Nanobody designs against a MORN repeat protein

The target is a MORN repeat protein from Pseudonocardiaceae: MRVSSDETTMDSTSRVLHHGRPFTGELVDTDEEGSTVAITTYAYGIEHGPQQEWYANGAKQLKGQCERGAAVGEWRRWHPNGQLAEYNLFNKYGELLRLQRWDDAGTLLEDRGSGVTRSL

The starting nanobody, numbered sequentially along its chain, is: QVQLVESGGGLVQAGGSLRLSCAASGFNISSHNMAWFRRAPGKEREFVAYIYAMTRRTEYTDSVKGRFTISRDHAKNTVSLQMNSLRPEDTAVYYCAKYEYDDDEIKFYWGQGTRVTVSA

Here is the predicted structure of the unmutated complex.
């Protein structure tokens, strides 16, 4: 089920509701011109599944996934010009295993956790 | 151990600004939804601002929209609350909160709080 963010509310514990019930499906955010800027996947009102965001011009901005409200696995963020800006790797508990960041020219600025699945 | 330490509170005149900071340890702030709550004298703790995990989406209670901005700094593992155009009604102890999902429940980890007093 896919719904607009305008059709949802949030309870006092930050659970997303649709028609007063915890939402399961895809929540679509649009800008004032009707362009999709985010699609957020929920299960029972909590982020679970794919997460994607776009710049207003349609270029990809963010992609990853959640499990039970925590970011897991690979997450990528891009600069407006399409260059990869940030890479994060999380384990299934949301612990950060790797972080890499680049400027908009592709120069590596930061690389932490390289070659190590370190317990944090 | 999960630990949250708030700072930046103080006494400010109405119309003024303060920036609260929350230093997190024991988890990666980017992989979890984070929030600010407040407790005014004689009242229950209430929601103020919320920032979703890896996305930059935010939510605010109506009374602070346009005046407060929640943000986070992945490199410093901190979440902040910029409070502008402060009013005496904003006087409260402000708490940083991390929440996590455990089965069907949302649980909160709280900091000790930082006091904000807004004088007329």
């Amino acid at each position: 089920m896919r719904v607009s963010s305008d059709e949802t509310t949030m309870d006092s514990t930050s659970r997303v509701l649709h028609h007063g019930r915890p939402f399961t499906g895809e929540l679509v955010d649009t800008d004032e011109e009707g362009s999709t800027v985010a699609i957020t996947t929920y299960a029972y009102g909590i982020e679970h599944g794919p997460q994607q965001e776009w710049y207003a011009n349609g270029a990809k901005q963010l992609k990853g996934q959640c499990e039970r409200g925590a970011a897991v696995g690979e997450w990528r963020r891009w600069h407006p010009n399409g260059q990869l800006a940030e890479y994060n790797l999380f384990n299934k508990y949301g612990e950060l295993l790797r972080l890499q960041r680049w400027d908009d020219a592709g120069t590596l600025l930061e690389d932490r956790g390289s070659g190590v699945t370190r317990s944090l | 151990q999960v630990q949250l330490v708030e700072s930046g509170g103080g006494l400010v005149q109405a119309g003024g600004s303060l920036r609260l900071s929350c230093a997190a340890s024991g988890f990666n702030i980017s992989s979890h939804n984070m929030a600010w709550f407040r407790r005014a004298p004689g009242k229950e703790r209430e929601f103020v601002a919320y920032i979703y995990a890896m996305t930059r989406r935010t939510e605010y209670t109506d009374s602070v929209k346009g005046r407060f901005t929640i943000s986070r700094d992945h490199a410093k593992n901190t979440v902040s609350l910029q409070m502008n155009s402060l009013r005496p009604e904003d006087t409260a102890v402000y708490y940083c909160a991390k929440y996590e999902y455990d089965d069907d429940e949302i649980k909160f980890y709280w900091g000790q709080g930082t006091r904000v007093t807004v004088s007329a």

All structures and effects on binding described here are computed, not measured.

1. What does Y99R do to the starting nanobody? It is predicted to improve binding greatly. In CDR3, Tyr99 rests against target Ser14, whereas arginine hydrogen-bonds to that serine and forms a salt bridge with target Glu47. The charge pairing probably explains the gain. This design becomes the reference, the basis for further changes until another surpasses it.

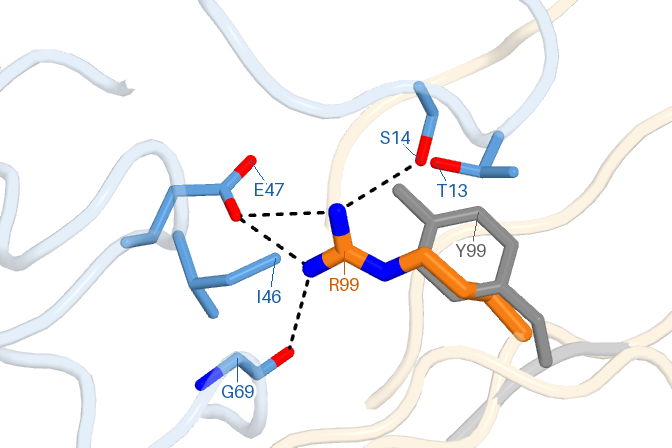
Y99R, with the old side chain gray, the new one orange, and target residues including Ser14 and Glu47 blue. In every panel, a dashed line is a polar contact in that particular model; some don't hold up in repeat predictions, and the text doesn't count them.

2. How do S31A, T55V and I106V fare together? They are expected to help, and all enter the reference. Ala31 in CDR1 gives up a hydrogen bond to target Gly94 but keeps its backbone bond to target Ala71. Val55 in CDR2 reaches target Trp75 as well as Leu62, a plausible home for a nonpolar group. Val106 loses target Ile46. No single change can be credited.

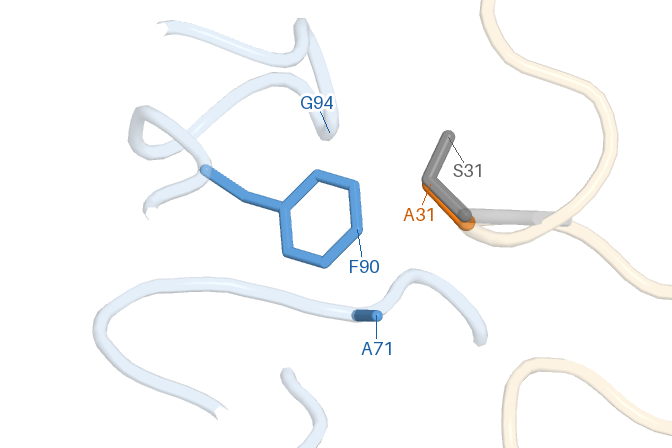
S31A beside target Ala71, Phe90 and Gly94.

3. What follows from R56V, R99K and D104S? The design is a far poorer predicted binder. Val56 and Lys99 lack the arginines' salt bridges to target Glu53 and Glu47, respectively, and Ser104 loses a backbone hydrogen bond to target Arg15. Positive charge alone seems insufficient at position 99.

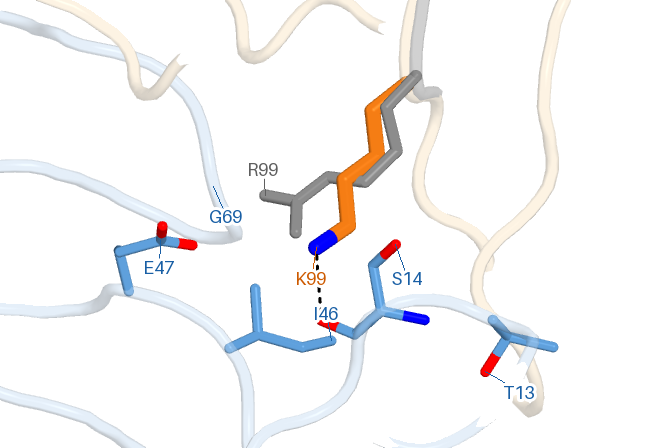
R99K near target Ser14 and Glu47.

4. What if R99K comes with R56A and V106Y? The calculation strongly disfavors this set. Tyr106 adds contact with target Ile46 and Ala56 keeps the backbone bond to target Glu53, but the same salt bridges disappear. Lysine may lack the reach of arginine's broad guanidinium group.

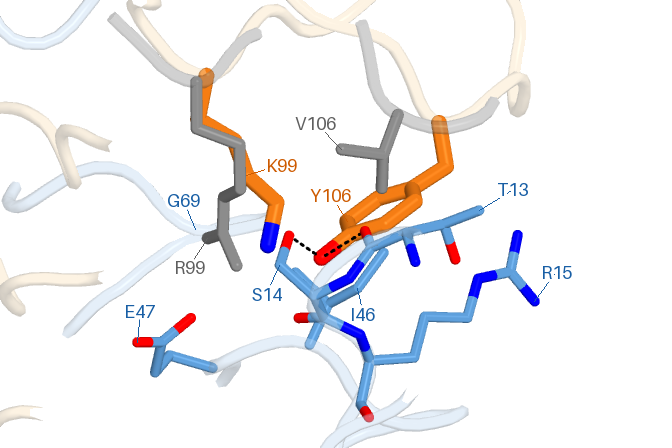
V106Y and R99K near target Arg15, Ile46 and Glu47.

5. How does E100D compare with the reference? It is predicted to be very damaging. Neither side chain at this CDR3 position touches the target steadily, so direct contacts offer no explanation. Ala31 loses its backbone bond to target Ala71, which may reflect an indirect effect on loop shape.

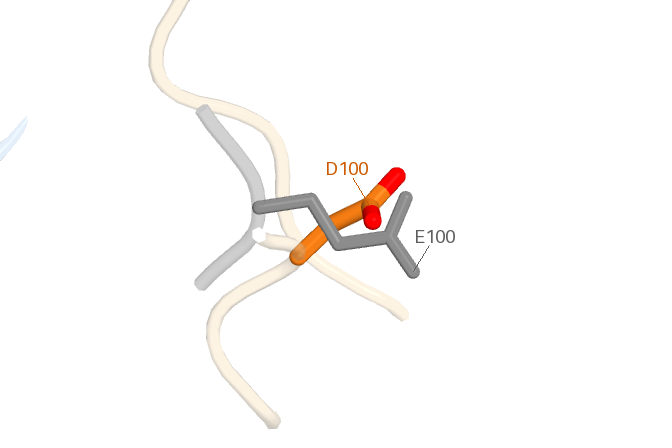
E100D, with no target residue close enough to draw.

6. What comes of N28S, H32F and R56S? They are predicted to be advantageous and join the reference. In CDR1, Phe32 settles against target Ala70 and Gly94, which histidine only grazes, while Ser28 eases away from target Leu96. Ser56 hydrogen-bonds to target Glu53 through both backbone and side chain, so a salt bridge there appears dispensable.

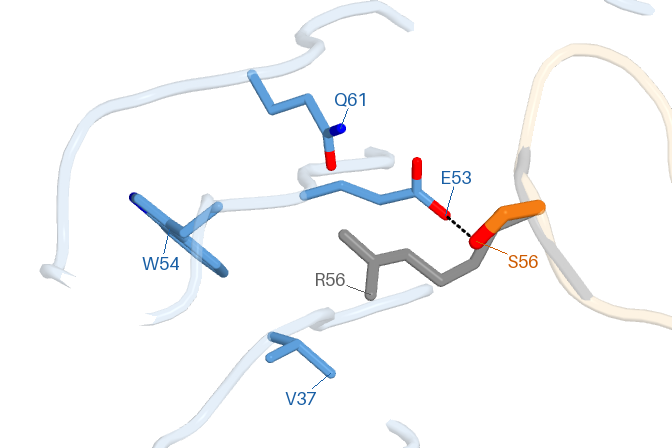
R56S beside target Glu53 and Gln61.

7. Where do R57D, R99N and D104H lead? They are expected to hurt considerably. Asp57 brings negative charge near target Asp29 and Glu53. Asn99 and His104 have no steady partners, forfeiting salt bridges to target Glu47 and Arg68. Each change plausibly worsens the charge match.

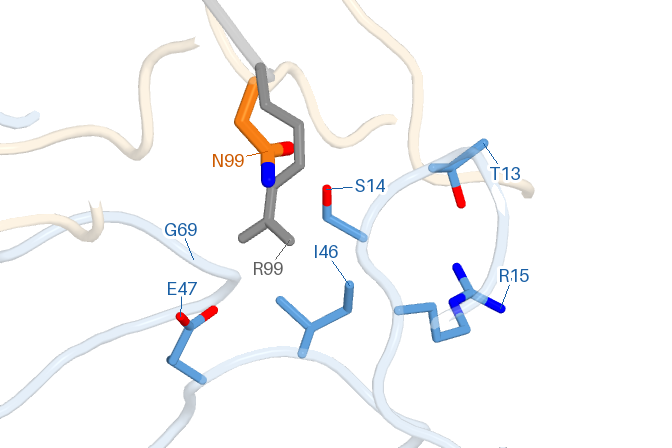
R99N near target Ser14 and Glu47.

8. What is the effect of Y52N, Y101L and D103P? They are predicted to impair binding. Asn52 hydrogen-bonds to target Glu47 instead of the Ser14 backbone, while Leu101 preserves contact with target Ile46 and Arg68. Pro103 may constrain CDR3, since neighboring Asp104 loses its backbone bond to target Arg15.

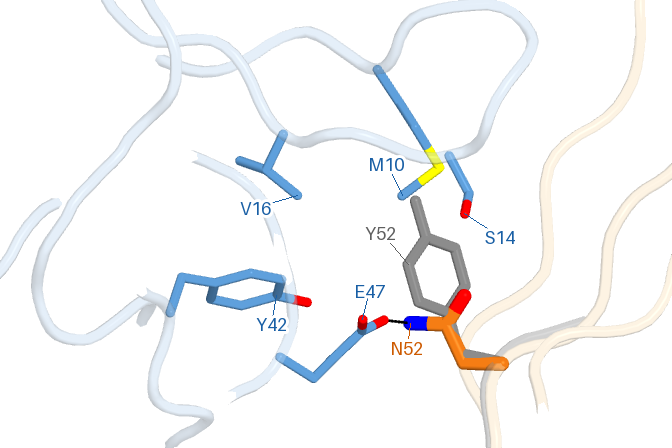
Y52N among target Ser14, Tyr42 and Glu47.

9. How does a design with A31I, N33S and S56H perform? It is strongly disfavored by the calculation. His56 maintains hydrogen bonding to target Glu53, but Ser33 loses asparagine's bonds to target Ser14 and Glu47. Ile31 loses the backbone bond to target Ala71 and the nanobody shifts, perhaps because isoleucine is too bulky.

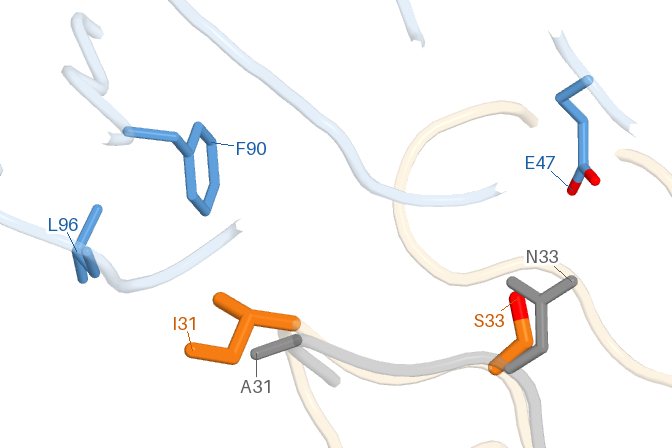
A31I and N33S near target Glu47, Phe90 and Leu96, with the old binder laid onto the new pose.

10. What about A31W, M54W and D104E? This is a much poorer predicted binder. Trp54 adds target Ala71 and Asn88 to methionine's contacts, but the binder moves, Trp31 loses the backbone bond, and Glu104 drops aspartate's links to target Arg15 and Arg68. The extra aromatic surface apparently cannot compensate.

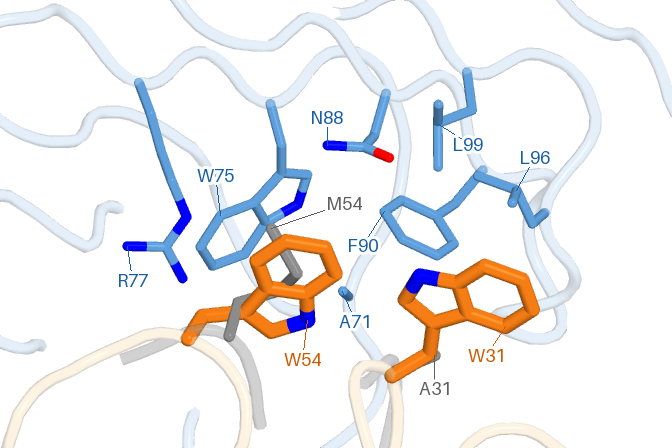
M54W and A31W among target Ala71, Trp75, Phe90 and Leu96.

11. What happens with A31V, M54L and Y101E? They are predicted to impair binding severely. Leu54 retains methionine's contacts, whereas Glu101 leaves target Ile46 and Arg68 for Ala70. Val31 loses the backbone bond and the pose shifts, suggesting that even valine is too large there.

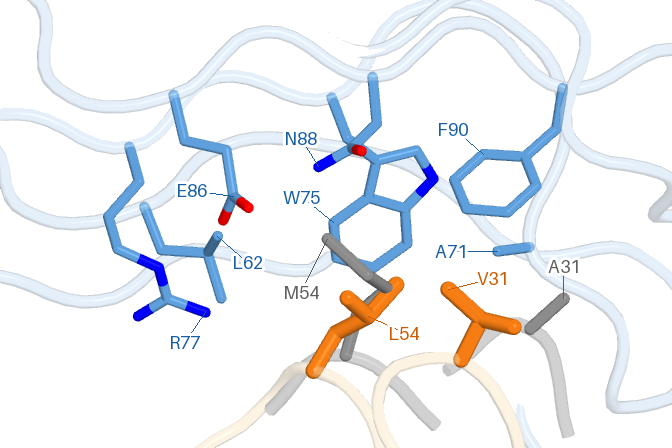
M54L and A31V near target Ala71, Trp75 and Phe90.

12. How do E59Y, Y101P and D102E turn out? The calculation disfavors them. Tyr59 spreads beyond target Met10 and hydrogen-bonds to target Thr8, while Glu102 only brushes target Arg68. Pro101 abandons target Ile46 and Arg68, and Ala31 loses its backbone bond. These losses may outweigh the new contacts.

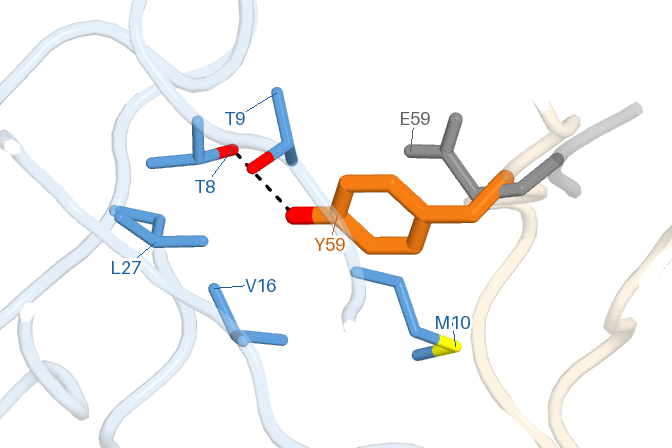
E59Y beside target Thr8, Thr9, Met10 and Val16.

13. What does Y50A do? It is predicted to be tolerated, faring about the same as the reference, which stays. Tyr50 in CDR2 touches target Met10, Thr13 and Ser14 and hydrogen-bonds to the target's Ser12 backbone. Alanine keeps none of this, so these contacts seem to bring little net benefit.

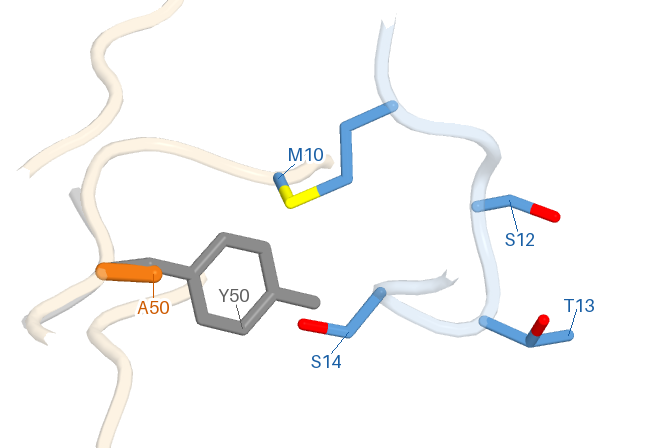
Y50A near target Met10, Ser12, Thr13 and Ser14.

14. And Y50L? Predicted binding is again essentially unchanged, and the reference keeps tyrosine. Leucine merely skims target Ser14 and cannot supply the hydroxyl's hydrogen bond, supporting the inference that position 50 is permissive.

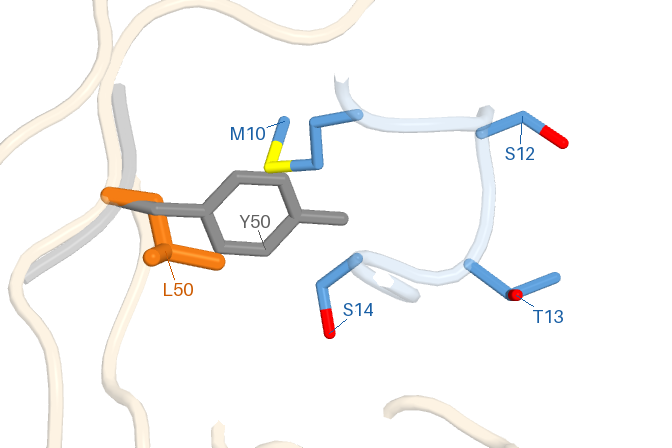
Y50L near target Met10, Ser12, Thr13 and Ser14.

15. What results from N33Q, V55R and E59V? They are expected to hurt. Arg55 gains a salt bridge to target Glu53 but leaves target Leu62 and Trp75, and Ser56 loses its bonds to that glutamate. Gln33 no longer bonds to target Glu47, and Val59 scarcely reaches target Met10. The new charge pair may displace more useful interactions.

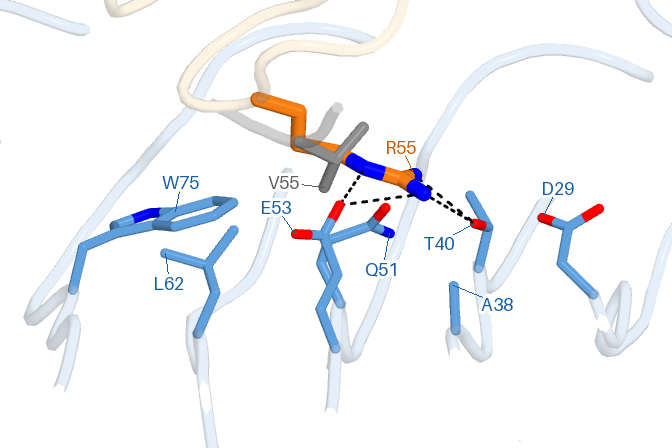
V55R among target Thr40, Glu53, Leu62 and Trp75.

16. How do N33F, R57Q and R99I compare with the reference? They are predicted to be highly damaging. Phe33 and Ile99 cannot reproduce the polar bonds to target Ser14 and Glu47. That loss is the likelier cause, since position 57 makes only glancing contacts before and after.

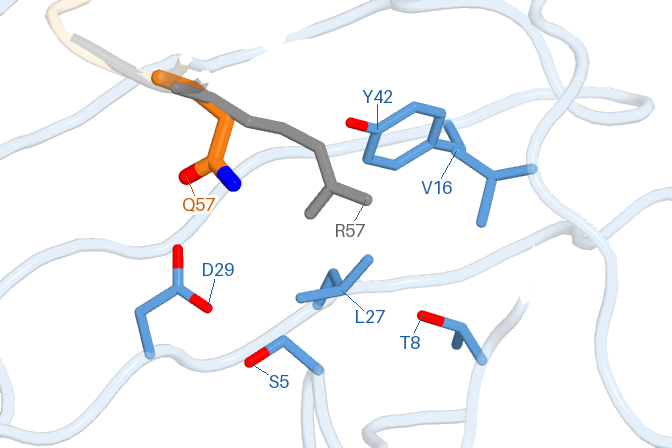
R57Q near target Leu27, Asp29 and Tyr42.

17. What do F32N, V55Q and D103Q produce? They give a far poorer predicted binder. Asn32 largely loses phenylalanine's fit against target Ala70 and Gly94, and Gln55 loses target Trp75. Position 103 remains marginal, so reduced nonpolar packing is a reasonable explanation.

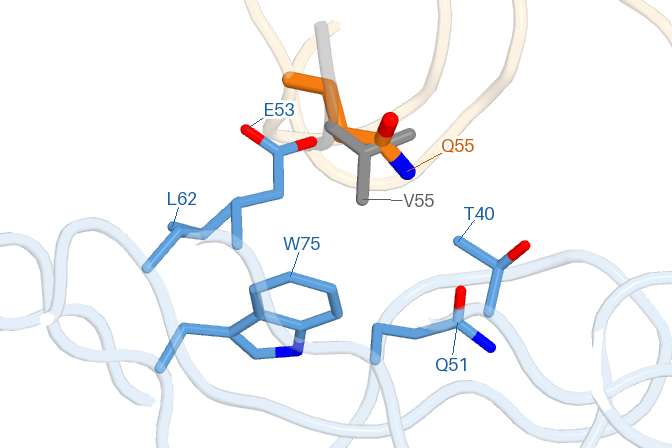
V55Q beside target Glu53, Leu62 and Trp75.

18. What does A31H do alone? It is predicted to impair binding. Histidine touches target Phe90 and Leu96 but loses target Gly94 and the backbone bond to target Ala71, and the nanobody shifts. This isolated change supports a size limit at position 31.

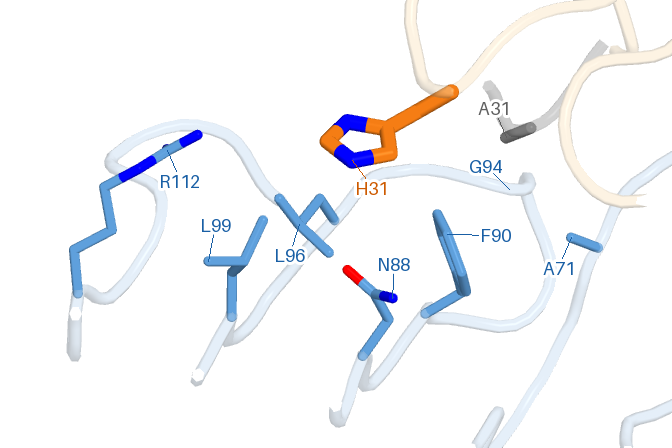
A31H among target Ala71, Phe90, Gly94 and Leu96.

Design 6 is the best overall and a far better predicted binder than the start. It carries N28S, S31A, H32F, T55V, R56S, Y99R and I106V: QVQLVESGGGLVQAGGSLRLSCAASGFSISAFNMAWFRRAPGKEREFVAYIYAMVSRTEYTDSVKGRFTISRDHAKNTVSLQMNSLRPEDTAVYYCAKREYDDDEVKFYWGQGTRVTVSA

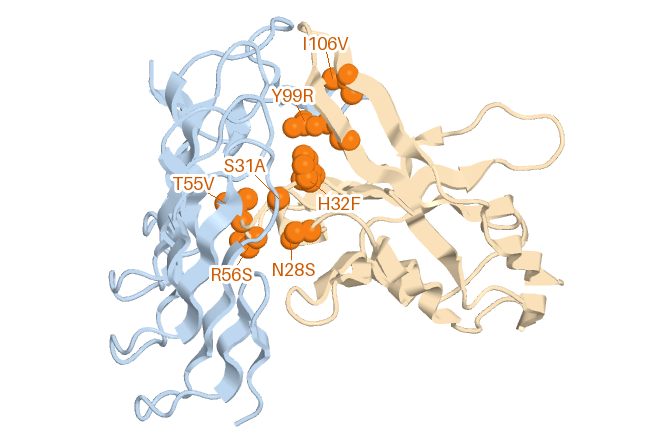
The final complex, with the target pale blue, the binder pale orange and side chains that differ from the start as orange spheres.

The predictions most clearly favor arginine at binder position 99, joined by Asn33 in bonding to target Ser14 and Glu47. They also favor a small residue at position 31, whose backbone can then meet target Ala71.

Combined changes give less direct support for Phe32 against target Ala70 and Gly94, nonpolar Met54 and Val55 around target Trp75, and hydrogen-bonding Ser56 beside target Glu53. The same holds for Tyr101 against target Ile46 and Arg68, and for acidic Asp104 near target Arg15 and Arg68. Binder position 50 accepts alanine or leucine.

The predictions argue against bulk at binder position 31, replacing Arg99 even with lysine, and shortening Glu100 to aspartate. They probably also disfavor polar replacements at positions 32 and 55, and negative charge at 57, which faces acidic target residues.